# Fitting a helical minibinder to a bacterial toxin

The site on this toxin from Alphaproteobacteria posed a problem of mixed chemistry. Methionine, valine and leucine side chains formed a greasy surface running from a helix into a loop, with charged residues at either end. A binder had to cover the nonpolar part while accommodating charges and backbone groups that would otherwise be satisfied by water.

The target, which may be a single domain of the toxin: MSSGDAGPYRLAPRALDDLDDIWRFSAETWSIEQADRYIDELERVFEMIAAMPTLARERSEFTPPVRIHVHESHLIIYTIAAGYIAILRLLGGRQDWVSVLKAADL

The starting design, a minibinder of 81 residues: MSKEEKEELEELFVKAAESAAEQFEKEIEEARKAGDKELERILEKQATKSMKNILELAREYGFPKLAEVYEEWREKRKAKR

Every structure and outcome here came from computational prediction and assessment of the interface, and none was measured.

At the start, binder helix 1 ran across target V45, M48, A51, M52 and L55 to reach R57, while helix 2 lay against the target loop at M52, T54 and L55. A script chose the substitutions, making each trial on the current lead.

## The loop around target R57

The first trial combined F24W+E27D+E60K. Binder F24 had rested on target L55, binder E27 had lain against target R57 and formed a salt bridge with it, and binder E60 had no lasting contact. With these substitutions, the binder was predicted to hold the target more firmly, and the variant became the current lead. W24 now lay against target R57, the shorter D27 kept the salt bridge, and K60 still had no steady partner. An indole and a carboxylate both suit an arginine, which may explain the gain, though no substitution was tested alone.

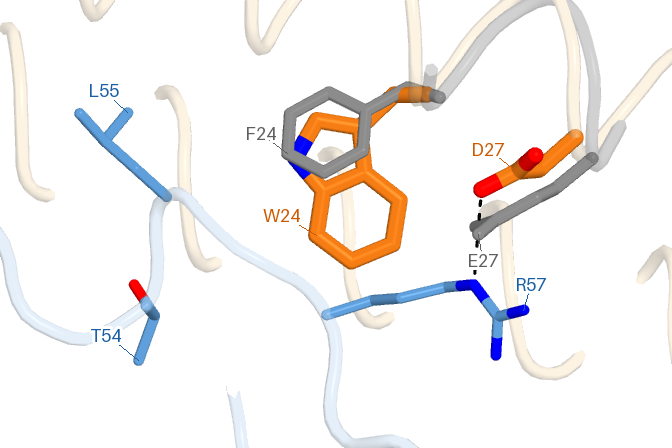
F24W and E27D are shown near target T54, L55 and R57, with old side chains in gray, new ones in orange and target residues in blue. These views use one predicted model apiece and draw its polar contacts as dashes; the text follows the consensus of the predictions, so the two can differ.

Next, D27W put a tryptophan in place of the aspartate paired with target R57. In the current lead, it seemed strongly unfavorable to predicted binding and was dropped. The binder could no longer be placed reliably on the target. Presumably the aromatic ring could not make up for the lost charge pair, and its bulk may have added to the difficulty.

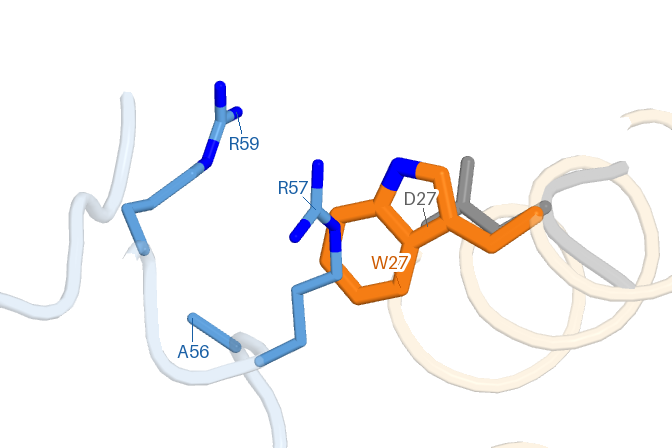
D27W is overlaid on the earlier design's pose, beside target A56, R57 and R59.

## The middle of the site, at target T54 and L55

A20R replaced a binder alanine whose methyl group sat against target L55. It probably impaired binding severely, according to the prediction, and the alanine stayed. No dependable pose emerged. A long, charged side chain likely fitted poorly against the leucine, particularly with the positive charge of target R57 nearby.

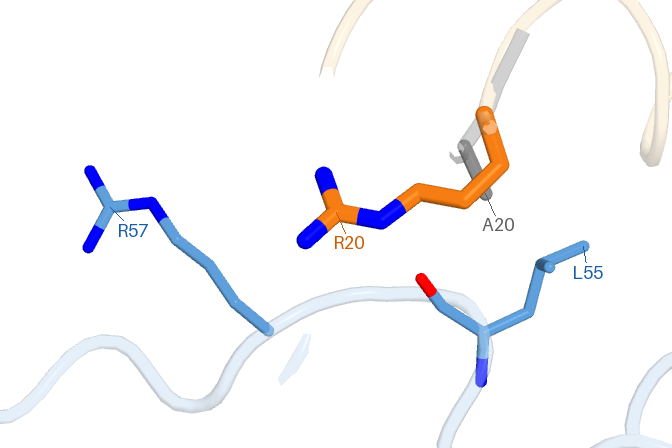
A20R is shown with target L55 and R57.

On helix 2, S50D changed a serine that had hydrogen-bonded to the backbone of target T54. Introducing it brought a decline in predicted binding, so the serine was kept. The variant's placement was uncertain. A hydroxyl can donate a hydrogen bond to a backbone carbonyl whereas a carboxylate cannot, and that difference, along with the cost of burying a charge, may have been responsible.

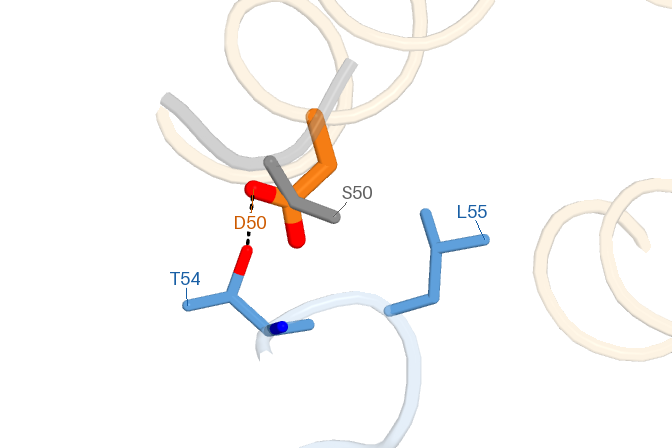
S50D is shown with target T54 and L55.

A17V enlarged a helix 1 alanine that had only grazed target L55. With valine there, the modelled binder held the target more firmly, and the substitution was carried forward. V17 nestled against target M52 and L55, and binder I54 regained a contact with target M52 seen in the starting design. The extra methyl groups probably filled a nonpolar space that alanine had left open.

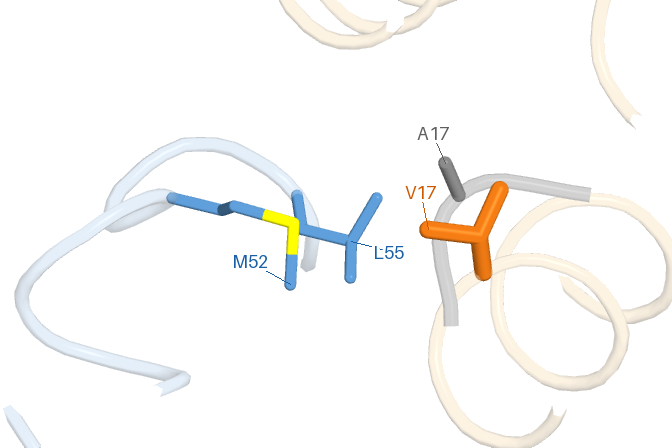
A17V is shown with target M52 and L55.

## The methionine patch and its charged border

The next trial was F13D+A20T+L43K+L57K. Binder F13 had covered target M48, A51 and M52, while binder A20 met target L55, binder L43 brushed target R57, and binder L57 leaned on target M52. The set appeared highly unfavorable to computed binding and was discarded. There was no trustworthy pose to inspect. Putting aspartate against the methionines was a plausible cause, but its effect could not be separated from the others.

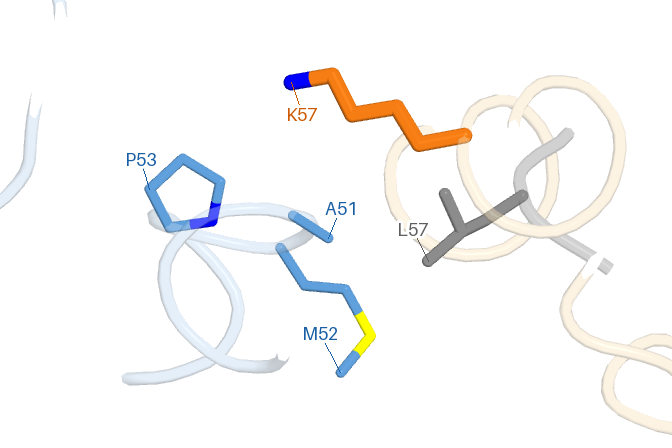
L57K is overlaid on the earlier design's pose, beside target A51, M52 and P53.

D27A trimmed away the binder carboxylate that lay against target R57 and paired with its charge. By the prediction, it probably impaired binding greatly, and D27 was retained. Again the complex had no reliable arrangement. Since a small side chain had now failed here as well as a bulky one, loss of the negative charge was the simplest shared explanation.

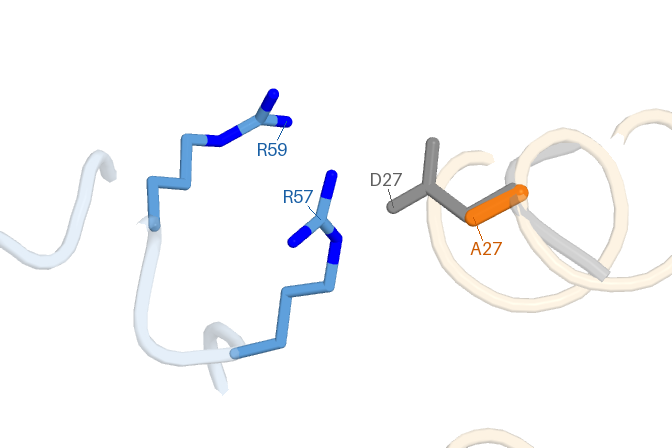
D27A is overlaid on the earlier design's pose, beside target R57 and R59.

L12M+F13P+D27L+L57Y altered both ends of the interface. Binder L12 had touched target R44, V45 and M48, binder F13 and L57 had shared the methionine patch, and D27 had supplied the salt bridge. Introducing the set gave a steep decline in predicted binding, and the current lead stood. No contacts could be assigned with confidence. Proline tends to disrupt a helix, and leucine removed the acid at position 27, so either might have been enough.

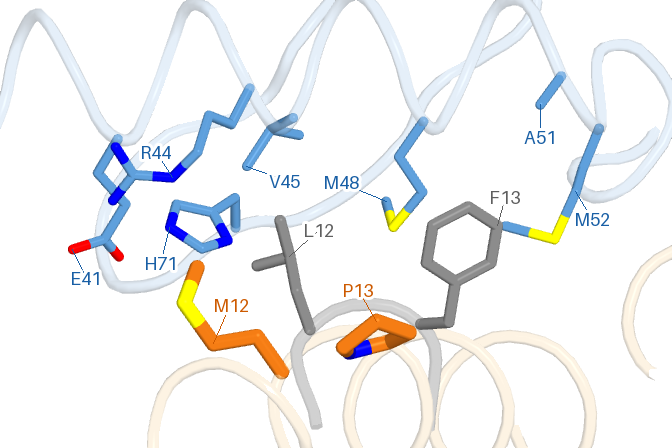
L12M and F13P are overlaid on the earlier design's pose, near target R44, V45, M48, A51 and M52.

Then came L12I+F13Y+S19W+S50Y. Binder L12 and F13 had both lain against target M48 and its neighbors, binder S19 had no consistent partner, and binder S50 had bonded to the backbone of target T54. With these substitutions, the binder was predicted to hold the target far less firmly, and the set was rejected. The pose was unresolved. Exchanging two serines for large aromatics may have crowded the interface, especially so close to the target backbone at position 50, but this trial could not isolate a cause.

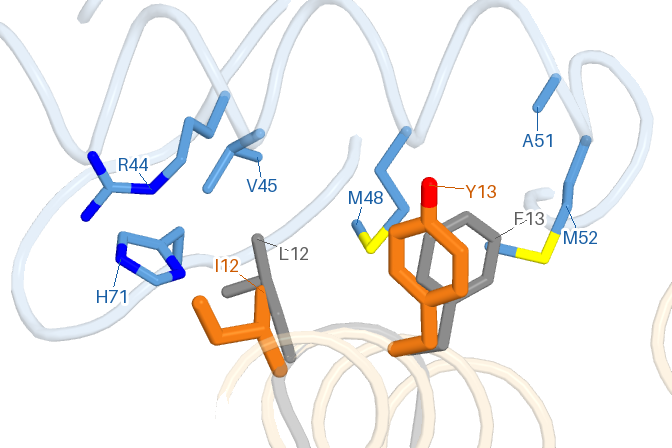
L12I and F13Y are overlaid on the earlier design's pose, near target R44, V45, M48, A51 and M52.

## Around target M52

V17R replaced the binder valine seated against target M52 and L55. In the current lead, it seemed unfavorable to predicted binding, and valine remained. The arginine only skimmed target L55 and lost M52. Taken with the alanine comparison, this suggested that the position called for a compact hydrophobic group large enough to reach the methionine.

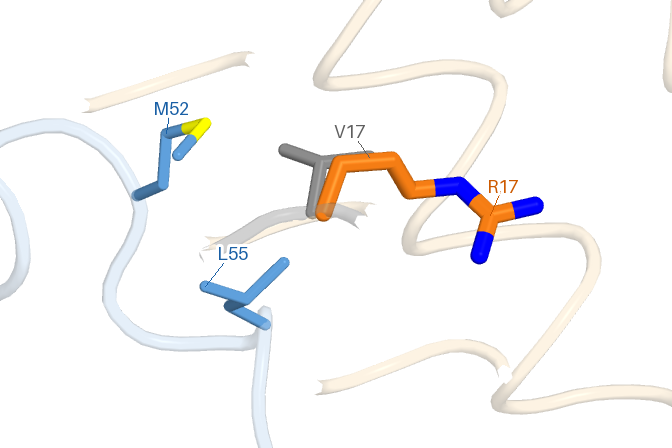
V17R is shown with target M52 and L55.

F13Y, now alone, added a hydroxyl to the binder ring covering target M48, A51 and M52. It probably improved binding, as computed, and joined the current lead. The tyrosine kept both methionines but lost target A51, and binder V17 lost its packing against target L55. These contacts did not explain the gain. The result did suggest that tyrosine alone had not caused the earlier combination's failure.

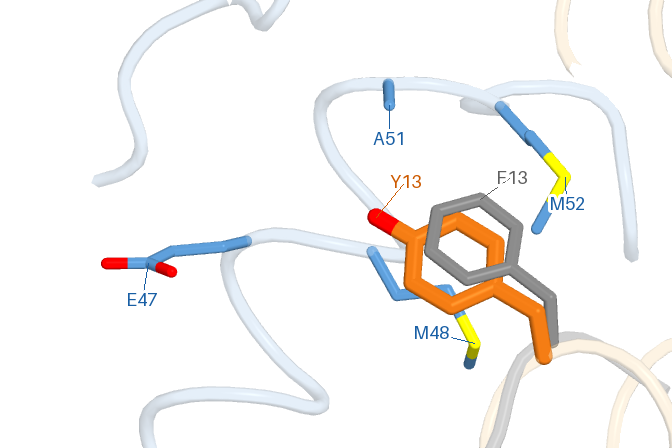
F13Y is shown with target E47, M48, A51 and M52.

I54A shortened a helix 2 isoleucine that had pressed against target M52 and L55. Introducing it produced an improvement in predicted binding, and it was kept. A54 scarcely reached target M52, but binder V17 recovered its contact with target L55. Less bulk on helix 2 may have allowed helix 1 to settle better against the loop.

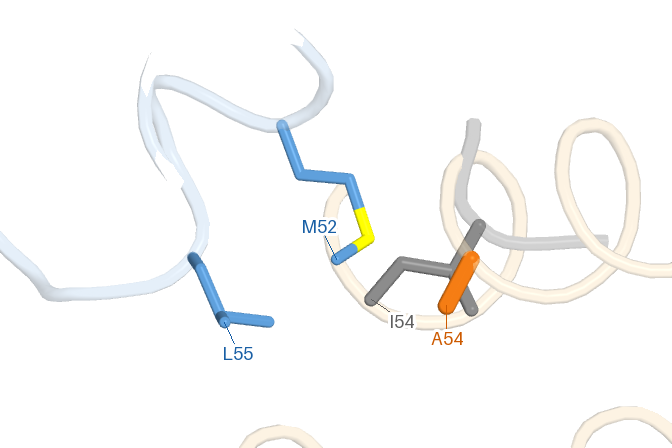
I54A is shown with target M52 and L55.

## The target strand and the neighboring helix

S19I changed a binder serine lying just within reach of target V70. With isoleucine, the modelled binder held the target about as firmly as before, so the current lead was unchanged. I19 likewise made only glancing contact with target V70, and binder V17 slipped off target L55. The added nonpolar surface apparently found little to bury itself against.

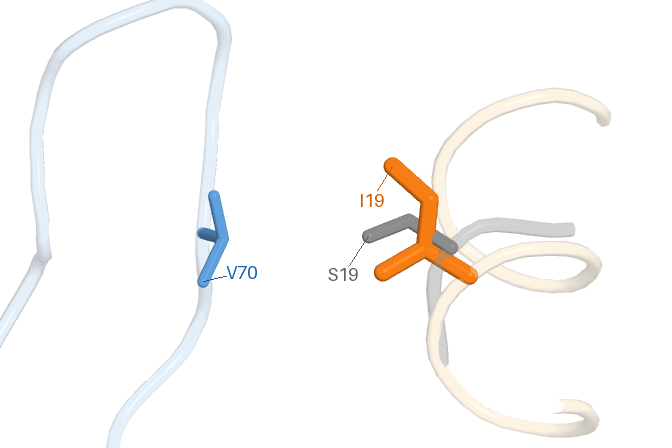
S19I is shown with target V70.

The following trial combined L12I+Y13F+A16G+L57K. Binder L12 had touched target E41, R44 and V45, and binder Y13 had covered target M48 and M52. Binder A16 had sat on target M48, and binder L57 on target A51 and M52. Together the substitutions seemed favorable to predicted binding, and all were carried forward.

I12 met target R44, V45 and M48, the restored F13 regained target A51, and G16 lightly touched target M48, L55 and H69. K57 still lay along target M52 while hydrogen-bonding to the backbone of target A51, a dual role suited to lysine's hydrocarbon stem and amino tip. Binder S19 and S50 also gained hydrogen bonds to the backbone of target V70 and L55, respectively. Glycine may have permitted a closer approach, but the credit belonged to the set. Both L12I and L57K had appeared in rejected combinations, which showed how little a group's result can say about each member.

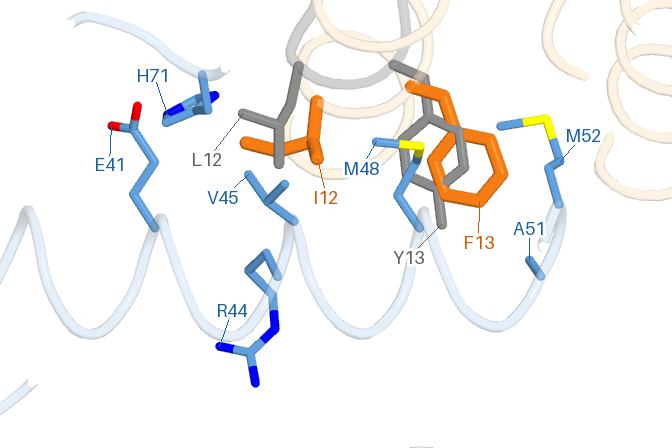
L12I and Y13F are shown near target E41, R44, V45, M48, A51 and M52.

## The aromatic contacts at target R57 and M48

W24Y exchanged the binder tryptophan, which by then both lay against target R57 and hydrogen-bonded to the backbone of target L55. It probably made no real difference to predicted binding, and tryptophan stayed. Tyrosine reproduced both interactions, while binder L43 gained packing against target R57 and binder D27 lost it. Either aromatic seemed able to offer a flat face together with a hydrogen-bond donor.

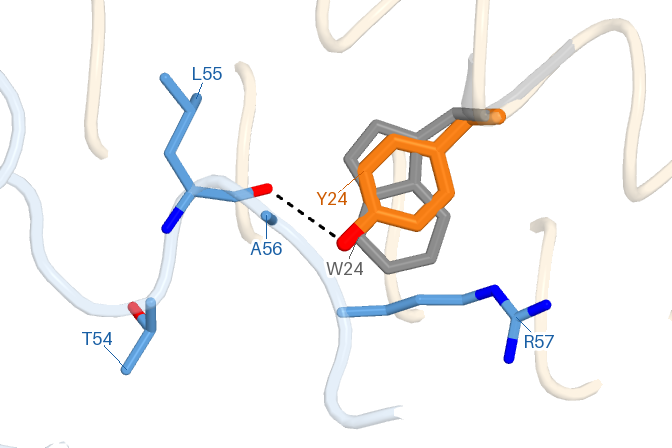
W24Y is shown with target T54, L55, A56 and R57.

F13V+D27A+L43F changed the binder ring covering target M48, A51 and M52, the aspartate now bridging both target R57 and R59, and a leucine at the fringe of target R57. Introducing them brought a large decline in predicted binding, and they were not kept. The binder shifted on the target. V13 hardly reached the methionines, A27 touched target R57 without either salt bridge, F43 remained peripheral, and binder V17 came away from target M52 and L55. Weakening the hydrophobic and charged anchors together was the likely cause.

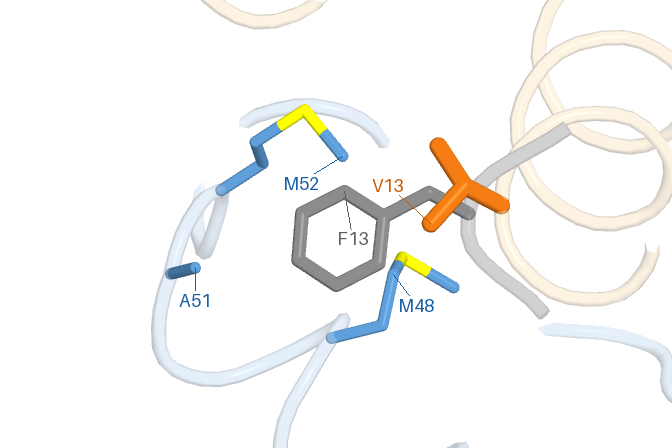
F13V is shown with target M48, A51 and M52.

## The whole interface

The best design overall was the one produced by L12I+Y13F+A16G+L57K. It differed from the start by L12I+A16G+A17V+F24W+E27D+I54A+L57K+E60K, had a confidently modelled interface, and was predicted to bind far better.

Its sequence: MSKEEKEELEEIFVKGVESAAEQWEKDIEEARKAGDKELERILEKQATKSMKNALEKARKYGFPKLAEVYEEWREKRKAKR

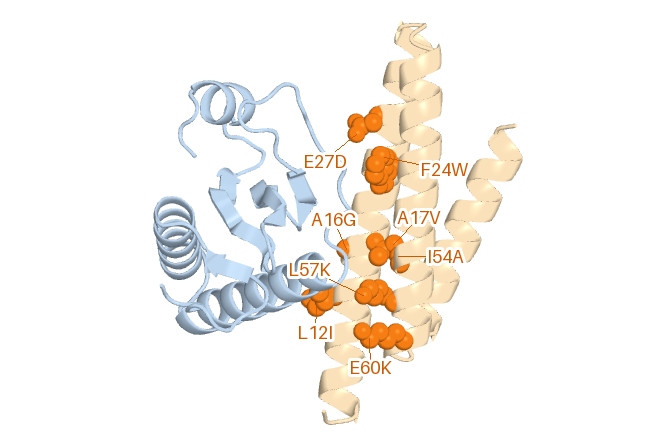
The final complex is shown with the target in pale blue, the binder in pale orange and the side chains that differ from the start as orange spheres.

The predictions favored a binder whose first helix laid a nonpolar stripe across target V45, M48, M52 and L55. That meant an aliphatic residue at binder position 12, an aromatic ring at 13, valine at 17, and small residues at 16 and 20. At the arginine end, they favored tryptophan or tyrosine at binder position 24 and an acid at 27 to pair with target R57 and R59. Alanine was preferred to isoleucine at binder position 54. Binder S19, S50 and K57 supplied hydrogen bonds to the target backbone, although the separate worth of each bond was not established.

The changes to avoid, on the same predictions, were removing the acid at binder position 27, placing arginine at 17 or 20, and putting aspartate at 50. Every variant lacking an aromatic ring at 13 also fared badly, though always in company with other substitutions.